# Reshaping a minibinder against shikimate kinase

The target is shikimate kinase from Eubacteriales.

Target sequence: MKNIVLVGFMGSGKSSIGHRLARKLGYQFVDTDYAIEEVTGLTVEQIFAKHGIKRFRGEEVLLVSKLADKEGVVIATGGGLVLNSQNVEKLQQNGIFICLQASPETICKRVKNKRTRPLLARGNLKEKVIKLLQERKDAYDMADLTISTDHLEPDDIVKIIYKFLLERGVIHGNHSG

Starting binder: MEDEEIREAFQEAARLAREGNEEALAKFIERKLEYFRDSPDALYILDAFLYLAVRHGYIDMDH

Folding the sequences together gives this model.
Amino acid sequence: MKNIVLVGFMGSGKSSIGHRLARKLGYQFVDTDYAIEEVTGLTVEQIFAKHGIKRFRGEEVLLVSKLADKEGVVIATGGGLVLNSQNVEKLQQNGIFICLQASPETICKRVKNKRTRPLLARGNLKEKVIKLLQERKDAYDMADLTISTDHLEPDDIVKIIYKFLLERGVIHGNHSG
Amino acid sequence: MEDEEIREAFQEAARLAREGNEEALAKFIERKLEYFRDSPDALYILDAFLYLAVRHGYIDMDH
Repeated sequence: MKNIVLVGFMGSGKSSIGHRLARKLGYQFVDTDYAIEEVTGLTVEQIFAKHGIKRFRGEEVLLVSKLADKEGVVIATGGGLVLNSQNVEKLQQNGIFICLQASPETICKRVKNKRTRPLLARGNLKEKVIKLLQERKDAYDMADLTISTDHLEPDDIVKIIYKFLLERGVIHGNHSG
Repeated sequence: MEDEEIREAFQEAARLAREGNEEALAKFIERKLEYFRDSPDALYILDAFLYLAVRHGYIDMDH
């Protein structure tokens, strides 16, 4: 059983789609950012603030080494994890990579503000986020399948992934249970 | 060094977030995204700032 590695920007739906896909396949689900928080006892932003980005990258490497030895796991990766080619190489040994692509504008629209003064609606912050993401639109070119999610419902995305996995012989046909 | 500058940026962002000054936080993040925009770690930095905003209740966002 191969692992299914979901890549893409934050806000592209990796965790939501990954959870649905894992349920449909009977696979385990791992979100790499949450797994690092569980192991360290710190939130991602606390790791950055207390120990720095080098510690966070180190935790990703350790987690990837553990996940590469598993099978039948849907892995929702943090947006930077696959920018390390060593992490990609290890996961490719027994993994299929699927990019969930969303335009920078769609990512920003998916943000729900919790306050009366919305963070991303103010000043130039939204425009800086859009520009940064646009500059990195090709960050996930290692994927075996790329799905544009801008105009698809979650169930449609899961169906596309499932069909792809069937066509590649990674999984076998569904059965009633 | 860039790693230290990143760490210091997140210390200040966390302080601003706890103070509840959303305008100051947004302007700070804007400046830091511009400062780090050509960094090989820019996506990590963006993700971590968005995560910070989620954790402190400013936004809600699916991974």

Every structure and binding outcome here is a computed prediction, not a measurement.

## The binder's second helix and tail

Are D3→A, L33→S and E34→D bad news for the starting binder?

Prediction: yes, binding weakens. Binder E34 forms a salt bridge with target K128, while the shorter aspartate only rests against it. The other replacements remove faint contacts, so the lost charge pair is a plausible cause.

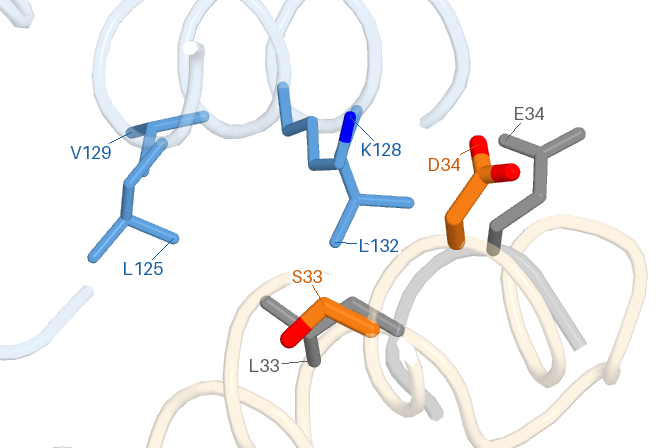
E34→D and L33→S near target K128 and L132, with old side chains gray, new ones orange and target residues blue. Each close-up shows one of several predicted models, with close polar atoms joined by dashes; the text counts only contacts that most of the models share.

Would dropping the variant with E22→M, E34→A and L50→A mean missing a better binder?

Prediction: no, binding declines. Methionine keeps contact with target R117 but loses the hydrogen bond to target L119's backbone. A50 still touches target M10, while A34 gives up the salt bridge, again suggesting that it matters.

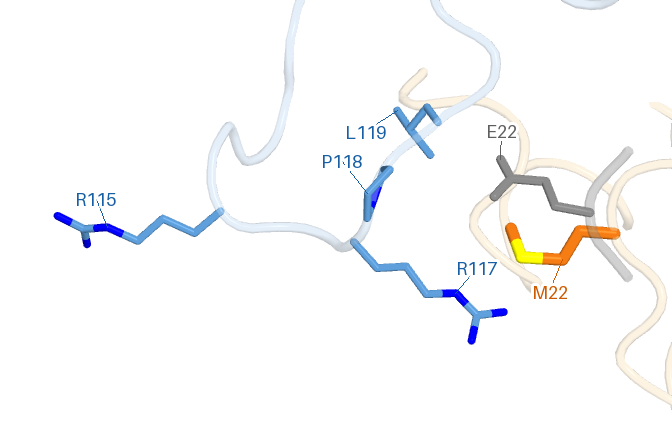
E22→M beside target R117 and L119.

Will Y58→F, M61→I and H63→R let the binder engage more strongly?

Prediction: no, about as strongly. F58 keeps its backbone hydrogen bond to target K114, and I61 preserves methionine's packing. Arginine trades histidine's hydrogen bonds for salt bridges with target D31 and D33, without a net gain. The starting design remains the current lead.

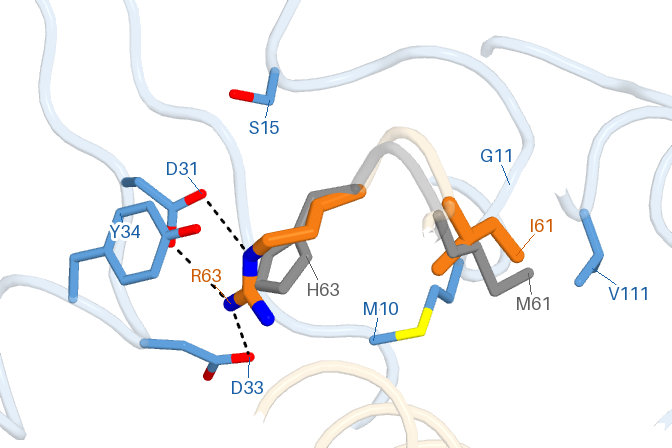
H63→R and M61→I near target M10, D31 and D33.

## The binder's central loop and third helix

Do E34→Q, R37→Y and L52→H spell trouble?

Prediction: yes, binding falls sharply. Glutamine reduces the salt bridge with target K128 to a hydrogen bond, although tyrosine adds contacts with target K131, L132 and E135. H52 touches target E45 as leucine does, but its polar ring may fit less well.

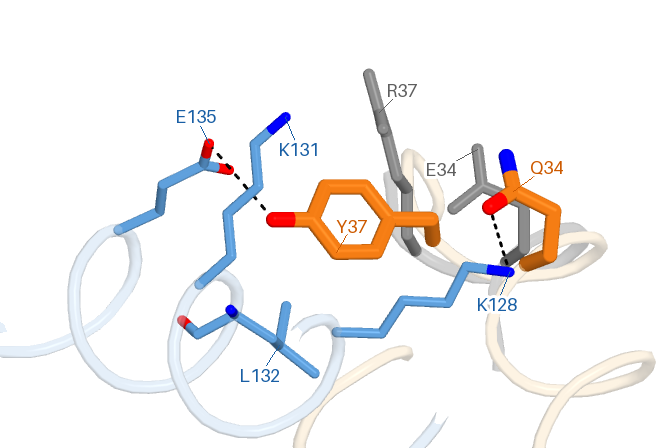
R37→Y and E34→Q beside target K128, K131, L132 and E135.

Would skipping L25→E, L33→A and D41→T cost us a better binder?

Prediction: no, this variant binds far more weakly. Binder position 25 loses its hydrophobic contact with target L119, and A33 stays marginal. Threonine keeps touching target I53 but cannot replace aspartate's salt bridge to target R57.

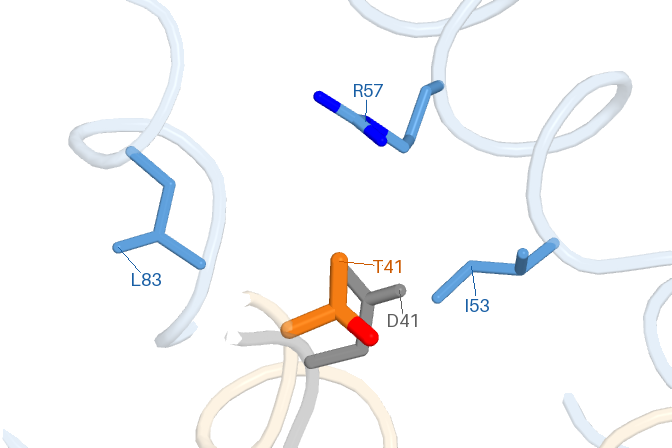
D41→T near target I53 and R57.

Can R37→Y, S39→L and L52→Y tighten the binder's hold?

Prediction: no, it loosens greatly. Y37 again adds packing, L39 gains a backbone hydrogen bond to target R136, and Y52 still meets target E45. These contacts don't explain the drop, though a ring again replaces the binder's L52.

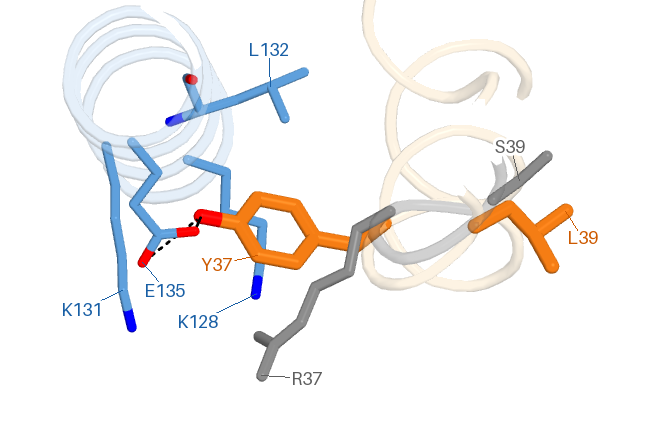
R37→Y and S39→L near target K131, L132 and E135.

Are D47→Y, L52→R and Y58→Q bad news?

Prediction: yes, binding is much weaker. Y47 reaches target F9, V129 and I130, and R52 pairs with target E37 and E45. But the binder shifts, losing D47's hydrogen bond to target G79 and Y58's to target K114. The new bulk may unseat the helix.

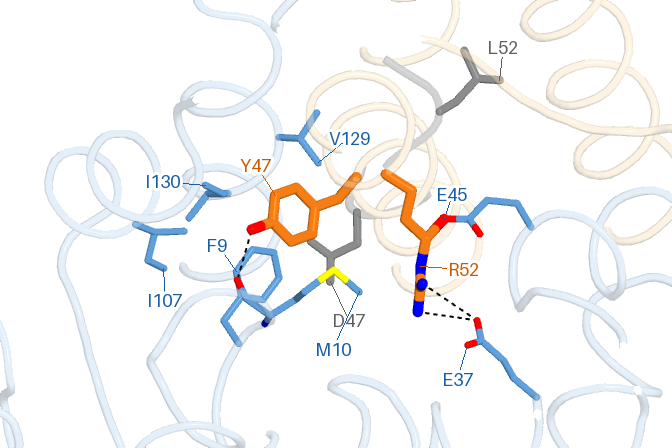
D47→Y and L52→R near target F9, E37 and E45, with the old binder laid onto the new pose.

Would discarding F10→L, I29→Q and L43→I forfeit an improvement?

Prediction: no, binding declines. L10 keeps target F48 but loses target A49, and polar Q29 only grazes target L125, where isoleucine sits snugly. I43 retains leucine's contacts and adds target G79, so the other replacements are likelier culprits.

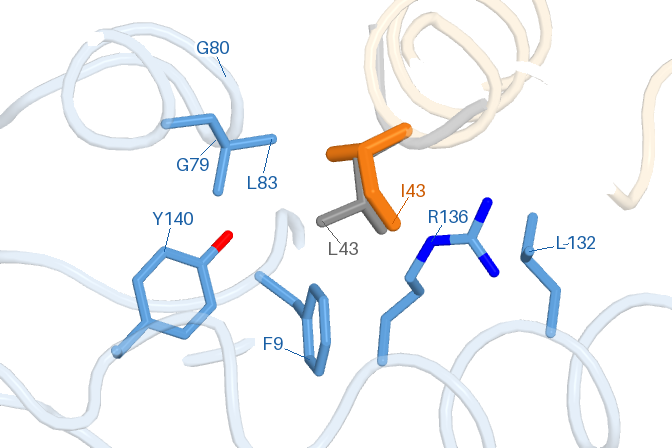
L43→I among target F9, G79, L83 and R136.

Will D38→H, D41→Y and Y58→F strengthen engagement?

Prediction: yes, binding is stronger. Y41 replaces the salt bridge to target R57 with packing and a hydrogen bond, while keeping target I53. H38 stays peripheral and F58 loosens its contacts, so tyrosine's broad face is a plausible, unisolated contributor. This variant becomes the current lead.

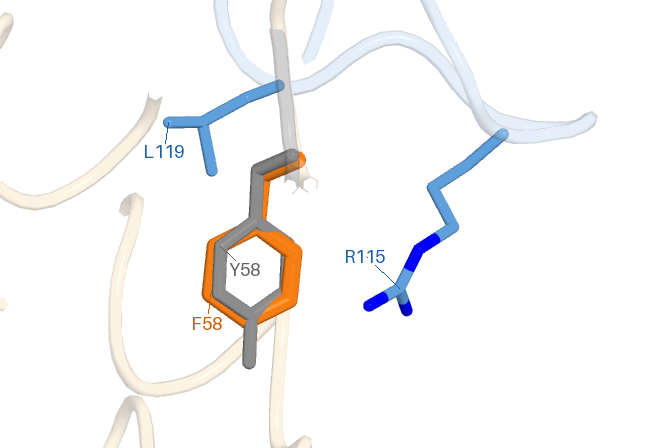
Y58→F beside target R115 and L119.

## Both flanks of the binder's third helix

Do E22→D, A26→S and F58→L hurt the current lead?

Prediction: yes, binding weakens. Binder position 22 stays marginal, and serine loses alanine's contact with target R122. L58 restores the backbone bond to target K114, yet an aromatic ring may suit this position better.

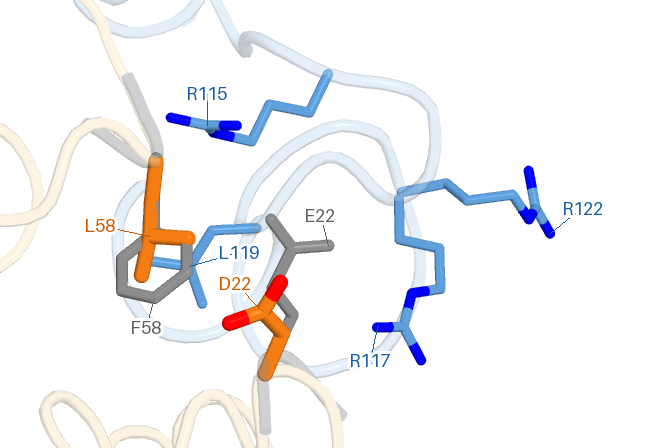
E22→D and F58→L near target R115, R117, L119 and R122.

Would leaving out F10→Y, A42→R and F58→V mean missing a better binder?

Prediction: no, binding drops steeply. Y10 adds contact with target E45, and R42 adds a salt bridge to target E135. However, V58 has no lasting target contact, and the binder's D3 and I6 lose contacts, perhaps because its first helix sits differently.

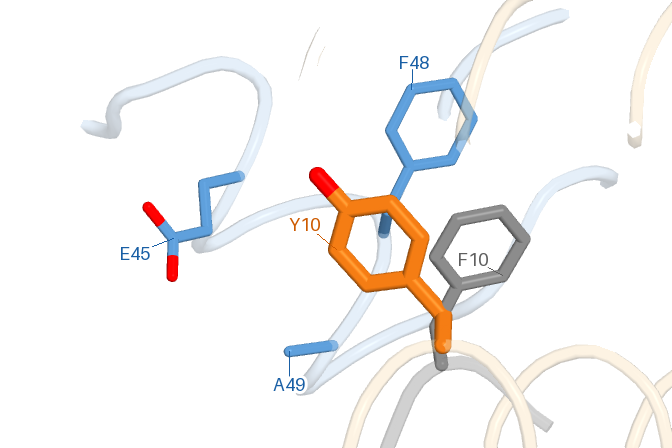
F10→Y beside target E45, F48 and A49.

Can A42→M, L43→M and M61→Y improve the grip?

Prediction: no, it weakens. M43 and Y61 keep their predecessors' partners, and M42 reaches beyond target L132 to R136. The contacts offer no clear explanation.

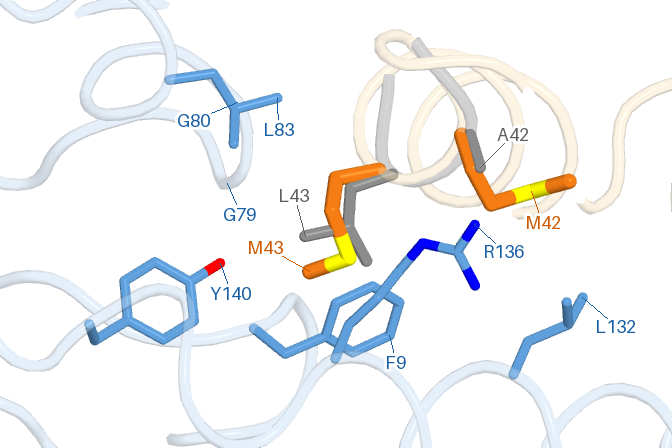
L43→M and A42→M near target F9, L83, L132 and R136.

Are R7→K, R37→Y and A48→G bad news?

Prediction: no, binding is about unchanged. K7 swaps target A49 for H51, and glycine loosens packing on target F48. Y37 gives up a salt bridge to target E135 but removes a positive charge beside target K131. Its tolerance here casts suspicion on L52's replacements in the earlier Y37 variants.

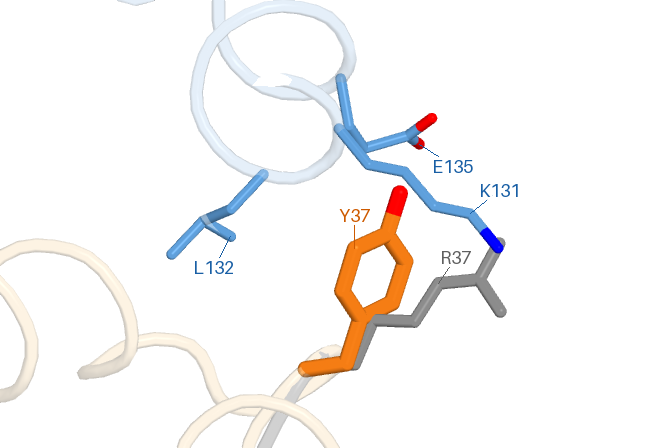
R37→Y against target K131, L132 and E135.

Would passing over I45→T, A48→S and D60→A cost an improvement?

Prediction: no, binding is far weaker. T45 loses a faint contact with target F48, and S48 brings a hydroxyl to that hydrophobic ring, possibly a poor match. A60 keeps its backbone bond to target K112 but loses the salt bridge to target K114.

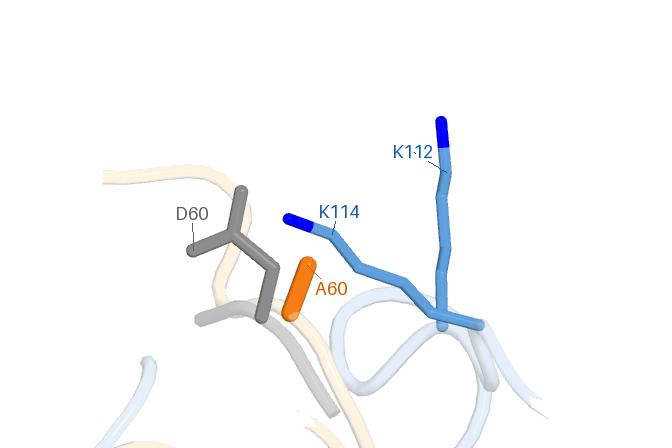
D60→A beside target K112 and K114.

## The binder's core contacts and chain ends

Will D3→M, Y41→Q and H56→E make the binder engage more strongly?

Prediction: no, about as strongly. M3 loses hydrogen bonds to the backbone of target I53 and K54, and Q41 lets go of target R57. E56 gains a backbone bond to target R115, which may compensate, or Y41 may simply be dispensable.

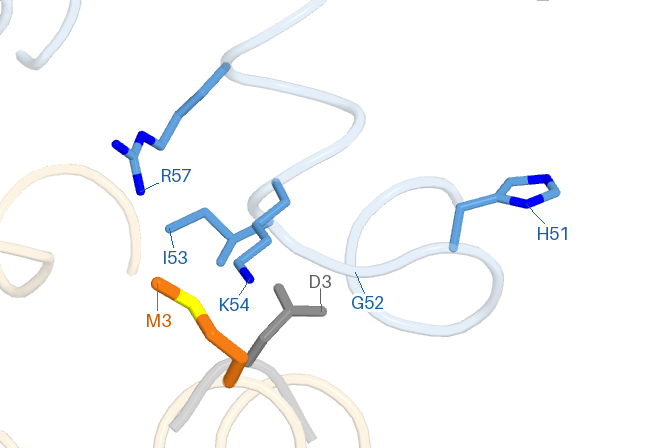
D3→M near target G52, I53 and K54.

Do L43→I, Y51→M and D60→E harm binding?

Prediction: no, binding improves. I43 again adds target G79. Flexible M51 gives up tyrosine's hydrogen bond to target D33 but adds target Y34 to its packing. E60 loses the salt bridge to target K114, so that pair looks optional. Closer packing may explain the gain, and this variant becomes the current lead.

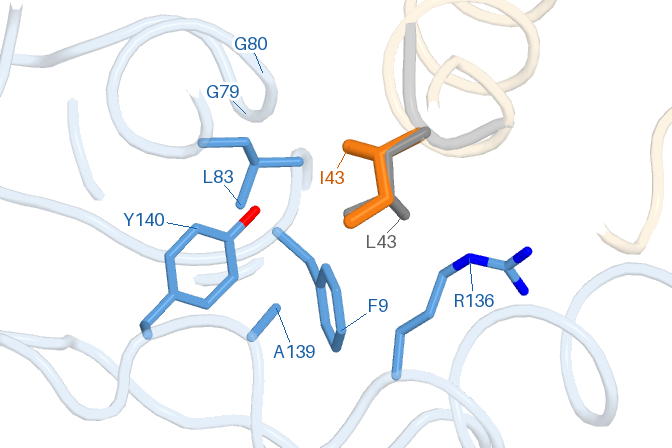
L43→I among target F9, G79, L83 and R136.

Would dropping D3→E, D62→Q and H63→N mean missing a better binder?

Prediction: no, binding stays about the same. E3 retains only target K54, Q62 remains marginal, and N63 gives up histidine's packing and its hydrogen bond to target D31. The binder's ends appear forgiving, and the current lead stands.

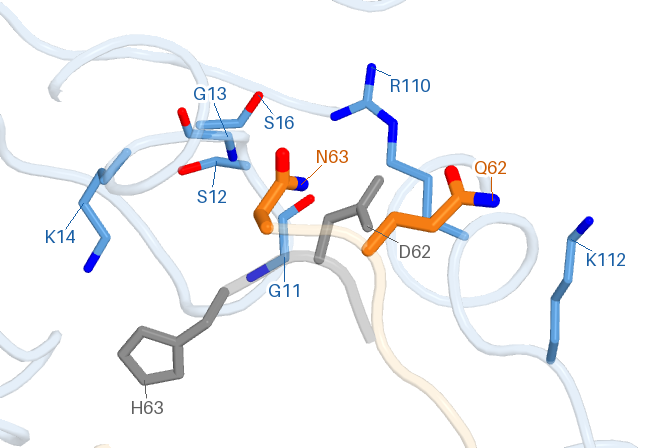
H63→N and D62→Q near target G11, K14, R110 and K112.

## What the target asks of a binder

The best predicted design carries D38→H, D41→Y, L43→I, Y51→M, Y58→F and D60→E.

Its sequence: MEDEEIREAFQEAARLAREGNEEALAKFIERKLEYFRHSPYAIYILDAFLMLAVRHGFIEMDH

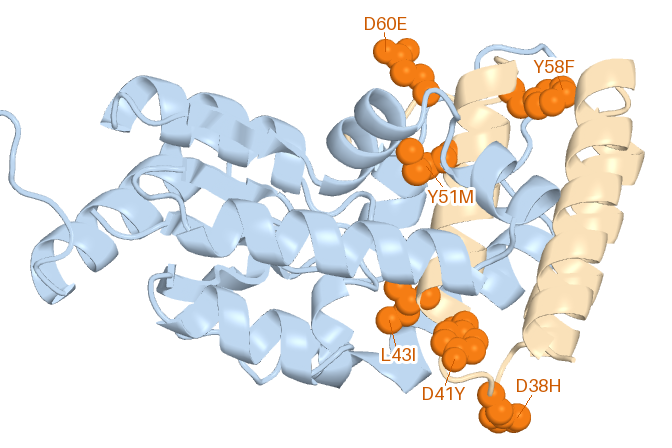
The final complex, with the target pale blue, the binder pale orange and side chains differing from the start as orange spheres.

Because replacements come in groups, preferences at single positions are inferences. The predictions favor a largely hydrophobic third helix on the binder: I43 against target F9 and L83, L46 against V129 and L133, L50 and M51 against M10, and L52 beside E45. Binder Y44, never replaced, packs among target F48, I53 and F56 and hydrogen-bonds to target E60, while binder D47 bonds to target G79's backbone.

Around that core, they favor binder F10 on target F48, I29 on target L125, and a full-length glutamate at 34 for target K128. Tyrosine suits binder position 41, though it may not be essential, and an aromatic ring suits 58, where the tail runs along target K112 to R115.

The predictions discourage rings or arginine at binder position 52, extra bulk at 42 and 47, and polar replacements at 25, 29, 33, 45 and 48. Added salt bridges do not reliably improve predicted binding, so preserving the fit of the helices looks the safer priority.